Side-chain preferences of an antibody Fv against a Bacteroidota acylphosphatase

A lone tryptophan marks the site considered here on the target, an acylphosphatase from Bacteroidota. It lies in a helix, near a pair of isoleucines and a loop bearing an aspartate and an arginine.

Target sequence: MKHLNIIITGKVQGVGFRETTKIIANQMMVTGFVRNEKDGSVYIEAEGENVFLEEFVNWCHEGPDRSRVENVAVSDGEVKNYRNFEILRK

Starting Fv: VH: QVQLVQSGAEVKKPGSSVKVSCKASGGTFRNYAYHWVRQAPGQGLEWMGGILPFFDTEDYNQRFKGRVTITADESTSTAYMELSSLRSEDTAVYYCARNLEMLTSSRRIAYWGQGTLVTVSS VL: DIVMTQTPLSLSVTPGQPASISCRSSQSLPVRAGRIRLHWYLQKPGQSPQLLIYFASKRASGVPDRFSGSGSGTDFTLKISRVEAEDVGVYYCMQDDQLPPTFGQGTKLEIK

The predicted pose of the binder on its target:
């Protein structure tokens, strides 16, 4: 069980990123949340087993069909034991 | 196991249309992009277009000038490609193919059908 | 459209010897999120194409480590460290950075 903080930049808002991320997370048994940031980035906190988190991060580098991911920044954080994966509004 | 099974070979006359089917298994059908790629005899590969059912989005190679229509039927997990106004130059093997990853903008095609030979002759 | 140009178009190799195939794009393929959208496919005789290398250098599942890919910008290379009989077929590079995705014309690999 690990916790990752993920910042995704590029053409990543208004392209179904949050909805798609929730589907991918659920399939990979990843919990946490995704939200849009004011600066145009997408912010994710993701918790799960290492192998599934690696696959999840790999998907983040590709992004959904209409997106253009320019950068993915990943850092470790404290496990918060999220129970599901949610889309958050500001 | 991912499998893409295409309809059988067809012989067509110039000016007619052909519709090739591609039945997919091994995953949630609507979550993947499906592509059509053709190969004329002794020639290379040419991407014709693709569909991602989840977003109901389609992209086409403009070289076909609107002669190609790609559709998907989620209830049967089947993708279709229809090529109209057939010419002798359209004689080729037509492949359906699926993206490796779901719900992605990448066109990293990983799984291919067996191909469908379409012969256009007068 | 981005034109992909492969050299050589044909290669005849003694088993156990290395092989190298070049692919050049008509436009630079940028790095996006640490990745280059350049892929390699192998079409064995009588078979459908199969994904060999993706993102220029990553091996697809089940691909032996004697296959490696490299390159950036406009110049990309596929190497086979020791060619085996099962490696015969036509190799294609493909870019998916811009619509439409485009393939190179292919490189036929044969055994001497």

Binder residues are marked HC (heavy chain) or LC (light chain) and numbered sequentially along each chain, without an antibody numbering scheme. Every structure, gain, loss and neutral result below is computed rather than measured. Each mutant is compared with its parent, the best design up to that point.

The first mutant combines HC L52F+D59K with LC A33D+R35K. The original HC residues meet target D65 and R66, and the LC residues meet target N58, H61, V69 and E70. The predicted outcome for engagement of the target is a large loss. The mutant cannot be placed reliably, so no single mutation can be blamed.

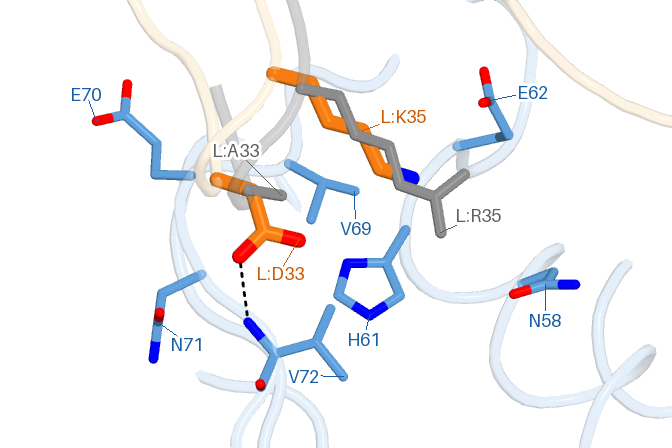
LC A33D+R35K, with old side chains in gray, new ones in orange, and target residues including N58, H61, V69 and E70 in blue. Here and below, any dashes link polar atoms that lie close in one sampled model; a bond that most other predictions lack is treated as absent in the text.

Next, LC A33S is examined in CDR-L1, where the alanine touches target V69 and pairs with the backbone of E70. Predicted binding is enhanced, and this mutant becomes the parent. The serine keeps those contacts and adds hydrogen bonds to target H61, which plausibly help in this background.

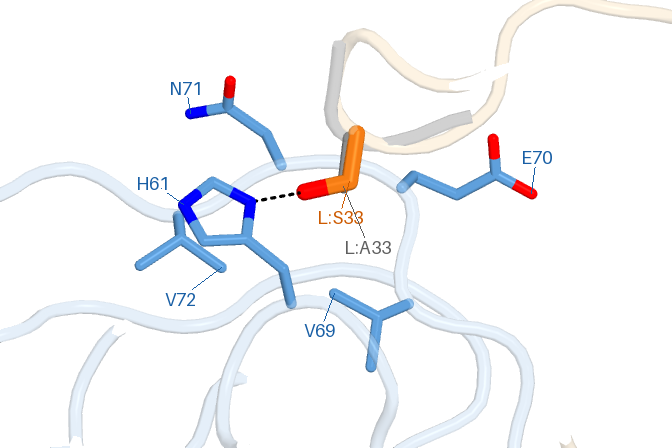
LC A33S beside target H61, V69 and E70.

HC T57K replaces a CDR-H2 threonine that hydrogen-bonds to target D65 and rests against R66. Relative to the parent, it weakens the modelled association. The lysine forms a salt bridge with target D65, but the bridge between HC D59 and target R66 disappears. A positive charge so near that arginine may cost more than it gains.

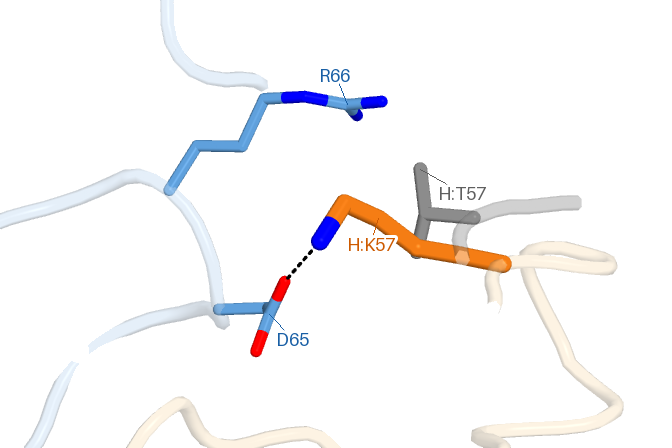
HC T57K beside target D65 and R66.

HC S106R+R108K is paired with LC R35S+F55N. In the parent, HC S106 and both LC residues engage target E62, LC R35 also touches target H61, and HC R108 has no stable partner. The model suggests that affinity ends far lower than before. No dependable structure emerges, though disturbing several partners of target E62 together is a possible cause.

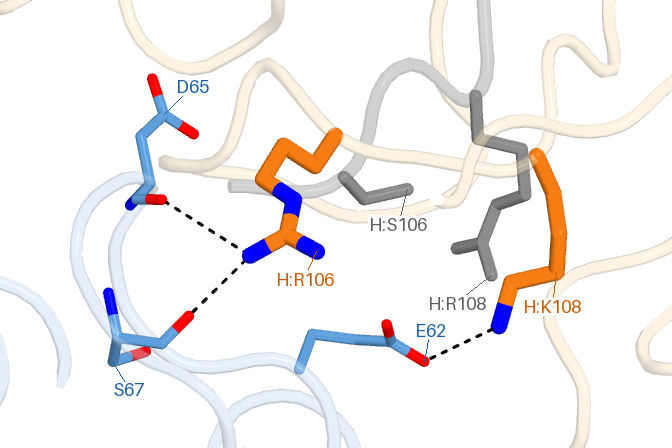
HC S106R+R108K with target E62, D65 and S67.

HC A33R+S105G changes a CDR-H1 alanine with no lasting contact and a CDR-H3 serine that touches target D65 and bonds to the backbone of G63. Per the model, binding moves upward, and both mutations are carried forward. The arginine forms a salt bridge with target D65, while the glycine keeps the backbone bond. Charge pairing and added loop freedom may both contribute, but neither is tested alone.

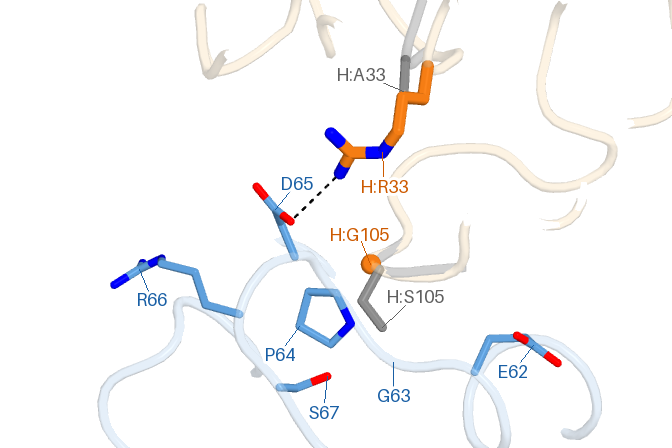
HC A33R+S105G near target G63, P64 and D65.

LC R35T removes an arginine that lies against target H61 and forms a salt bridge with E62. The computed outcome is strongly negative for binding. The threonine holds no steady contact, and LC R37 also loses its bridge to target E62. Although HC T104 and HC R108 gain bonds to that glutamate, they apparently cannot replace the arginine's reach and charge.

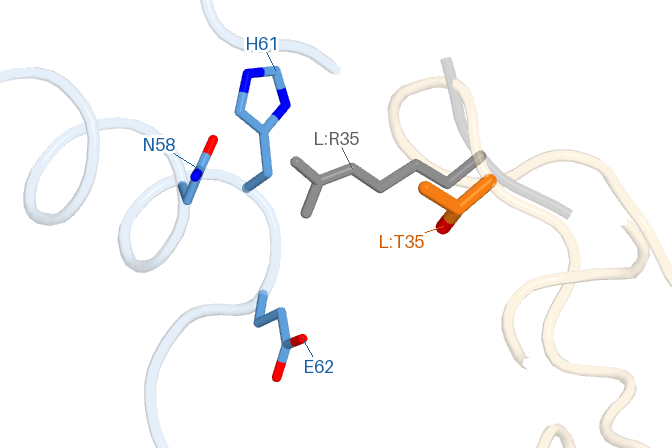
LC R35T with target N58, H61 and E62.

HC T104L+R107H alters a threonine bonded to the backbone of target G63 and an arginine paired with target D65. The expected result for engagement is a loss. The leucine leans on target W59 and E62, while the histidine finds no stable partner. Nonpolar contact seems a poor exchange for the polar bonds given up.

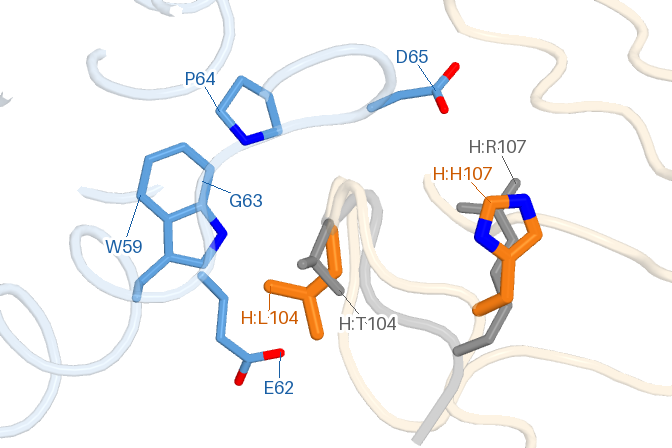
HC T104L+R107H with target W59, E62, G63 and D65.

HC R33N+L103I+T104R+G105Y is considered next. In that order, the parent residues contact target D65, the helical patch of T20, I23, I24 and W59, and, for the last two, the backbone of G63. Predicted binding is greatly diminished. Without a trustworthy placement, lost charge pairing and crowding in CDR-H3 remain conjectures.

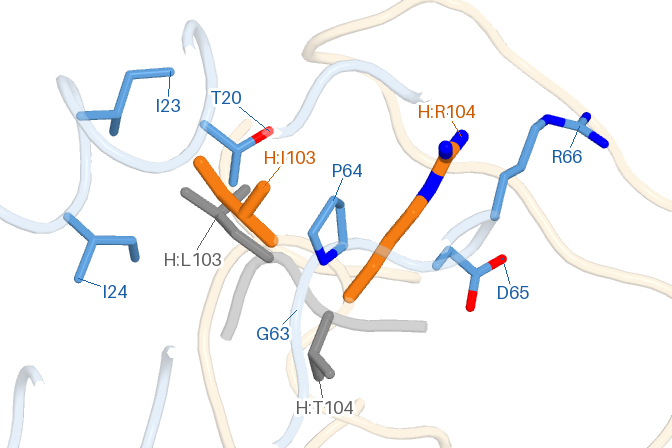
HC L103I+T104R near target T20, I23, I24 and G63.

In HC N31F+E101N+L103F+R108Q, the outgoing asparagine grazes target Q27, the glutamate sits near the like charge of target E62, the leucine covers the helical patch, and the arginine lacks a steady contact. The set strengthens the modelled association and gives the new parent. HC F31 meets target I23, and HC F103 lies against target T20, I23, I24 and W59 while bonding to the backbone of D65. HC N101 and HC Q108 both hydrogen-bond to target E62. Fuller hydrophobic packing and relief of repulsion are likely reasons, though their shares cannot be separated.

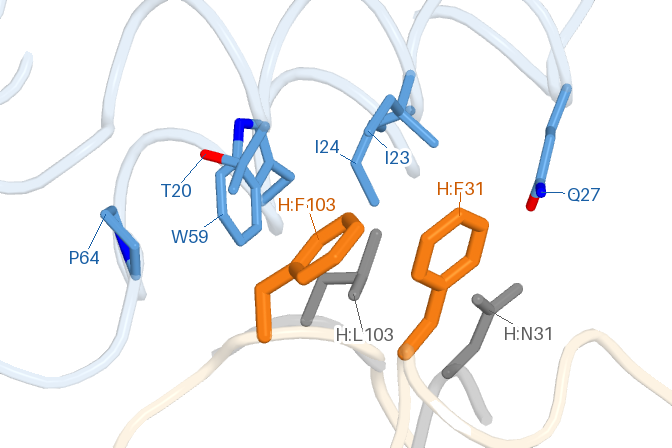
HC N31F+L103F with target T20, I23, I24, Q27 and W59.

HC L52Y+F103M replaces a leucine touching target D65 and the ring on the helical patch. The model puts affinity lower than before. The tyrosine still touches target D65, but the methionine reaches target W59 only through a backbone hydrogen bond. Lost aromatic packing may be responsible, although the tyrosine could also contribute.

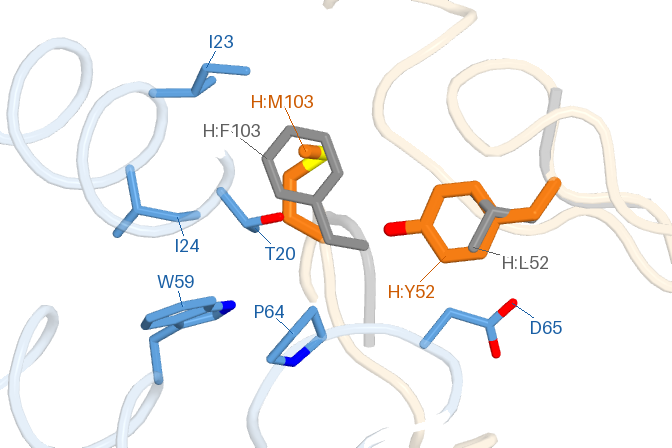
HC L52Y+F103M with target T20, I23, I24, W59 and D65.

LC S33A restores alanine in place of the serine that bonds to target H61 and touches V69. Computed binding moves neither up nor down to any clear degree, and the parent keeps its serine. The alanine retains only the contact with target V69. The bonds to target H61 thus seem to matter less with the remodelled heavy chain.

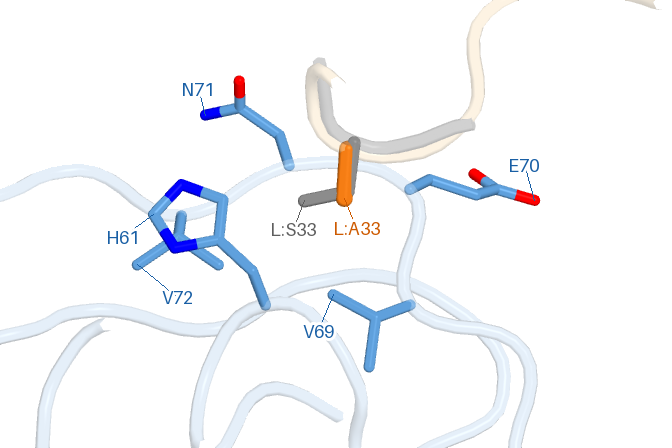
LC S33A beside target H61, V69 and E70.

HC M102V+F103N changes adjacent CDR-H3 residues that together cover target T20, I23, I24, Q27 and W59. Against the parent, the computed effect on binding is sharply negative. The bound arrangement is uncertain, but shorter side chains, one of them polar, would probably leave this largely hydrophobic surface poorly covered.

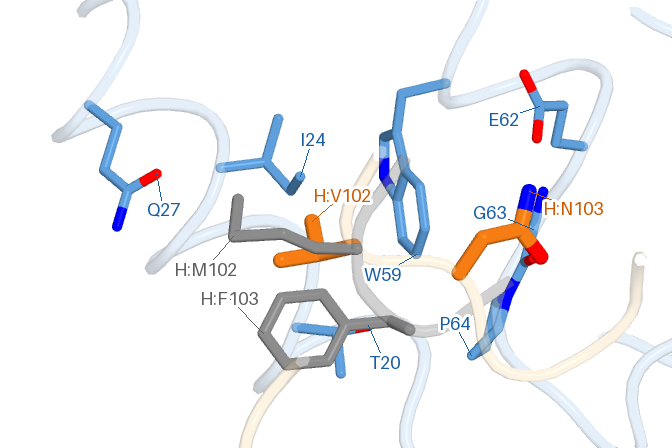
HC M102V+F103N, laid onto the parent's pose, with target T20, I24, Q27 and W59.

HC T28S+F31W+F55H comes with LC F55R. HC T28 has no regular contact, while HC F31 touches target I23, HC F55 touches target T20, P64 and D65, and LC F55 touches target E62. The predicted outcome for engagement is a heavy loss. No reliable complex is obtained, so contacts cannot explain the result.

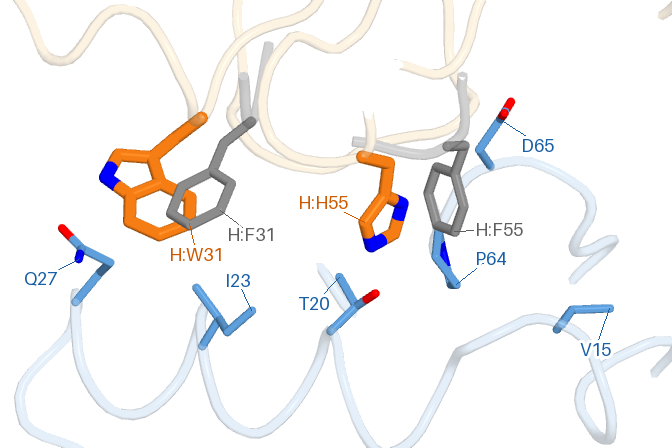
HC F31W+F55H near target T20, I23, P64 and D65.

Another mutant joins HC R33A+E58I+Q108P to LC S33A. In the parent, HC R33 pairs with target D65, HC Q108 bonds to target E62, LC S33 meets target H61 and V69, and HC E58 has no steady partner. Modelled binding is much diminished. The HC R33 salt bridge is gone, the proline only brushes target E62, and HC T104 loses its bond to that glutamate. Since LC S33A alone is about neutral, the HC mutations probably account for the decline.

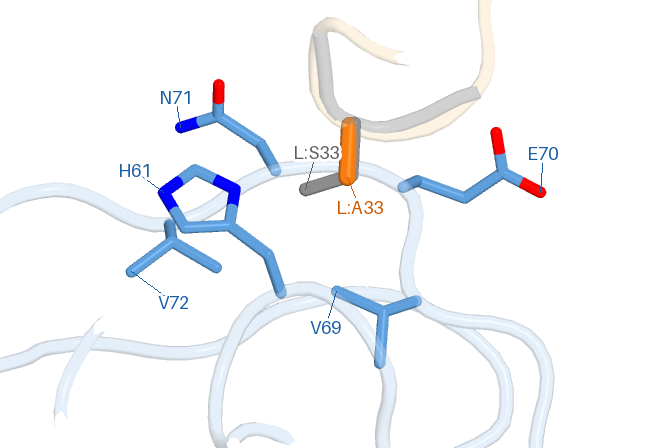
LC S33A with target H61 and V69 through V72.

HC F103Y adds a hydroxyl to the ring lying against target T20, I23, I24 and W59. Relative to the parent, it greatly weakens the predicted association. The tyrosine keeps these neighbours, but its backbone hydrogen bond shifts from target D65 to W59, and HC F54, HC F55 and HC N101 each lose a contact. The hydroxyl probably fits poorly in this nonpolar space and displaces the surrounding loops.

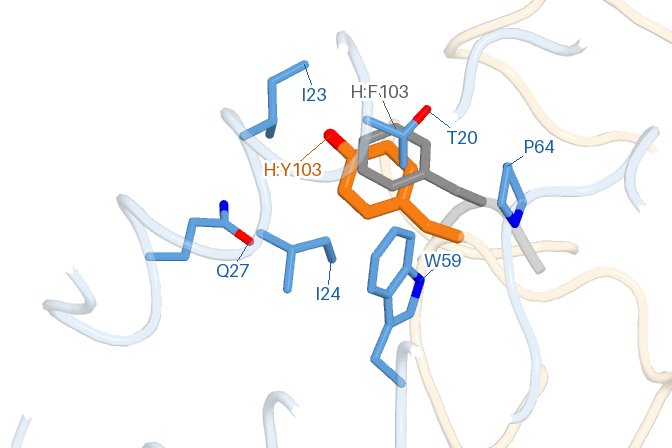
HC F103Y among target T20, I23, I24 and W59.

HC F55H exchanges the CDR-H2 phenylalanine that rests on target T20, P64 and D65. The model suggests that this leaves affinity far lower. The histidine only skims target V15, T20, D65 and R66, so a smaller, more polar ring seems unable to maintain the packing.

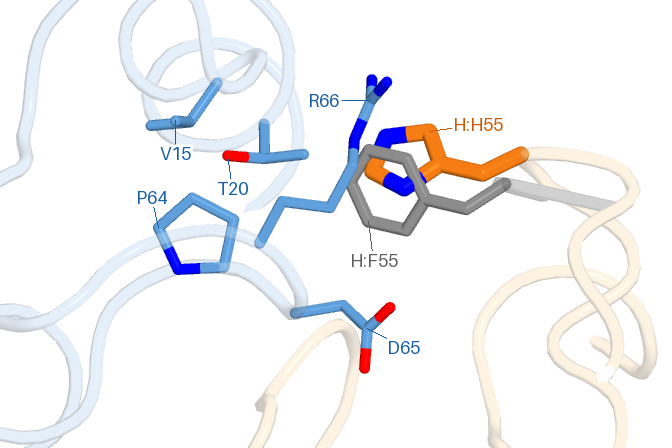
HC F55H with target V15, T20, P64, D65 and R66.

The best design overall carries HC N31F+A33R+E101N+L103F+S105G+R108Q and LC A33S. It is predicted to bind far better than the starting Fv, and its interface is modelled with confidence.

Final Fv: VH: QVQLVQSGAEVKKPGSSVKVSCKASGGTFRFYRYHWVRQAPGQGLEWMGGILPFFDTEDYNQRFKGRVTITADESTSTAYMELSSLRSEDTAVYYCARNLNMFTGSRQIAYWGQGTLVTVSS VL: DIVMTQTPLSLSVTPGQPASISCRSSQSLPVRSGRIRLHWYLQKPGQSPQLLIYFASKRASGVPDRFSGSGSGTDFTLKISRVEAEDVGVYYCMQDDQLPPTFGQGTKLEIK

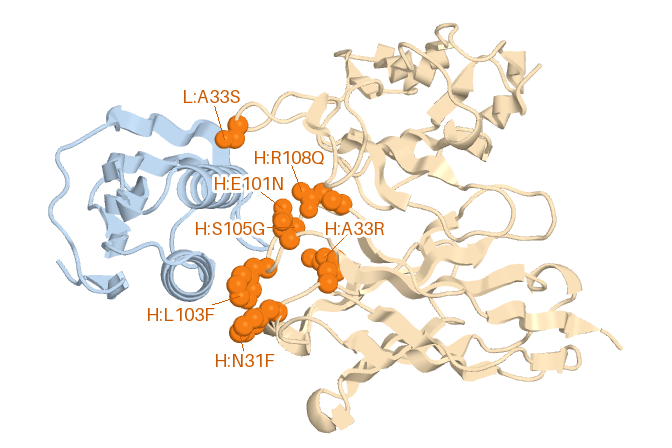
The whole final complex, with the target in pale blue, the binder in pale orange, and side chains that differ from the start as orange spheres.

The predictions favor a binder that covers target T20, I23, I24, W59 and P64 with large hydrophobic side chains. The clearest cases are the phenylalanines at HC 103 and HC 55, with HC F31, HC F54 and HC M102 completing the cover. Around the acidic residues, the favored design offers HC R33 and HC T57 to target D65, and the neutral hydrogen-bonding groups of HC N101, HC T104 and HC Q108 to target E62, although most of these are tested only in combination. Near target H61, the predictions favor a long arginine at LC 35 and a small serine or alanine at LC 33. They disfavor polar rings at HC 55 and HC 103, lysine at HC 57, a short side chain at LC 35, and combinations that strip target D65 and E62 of their polar partners.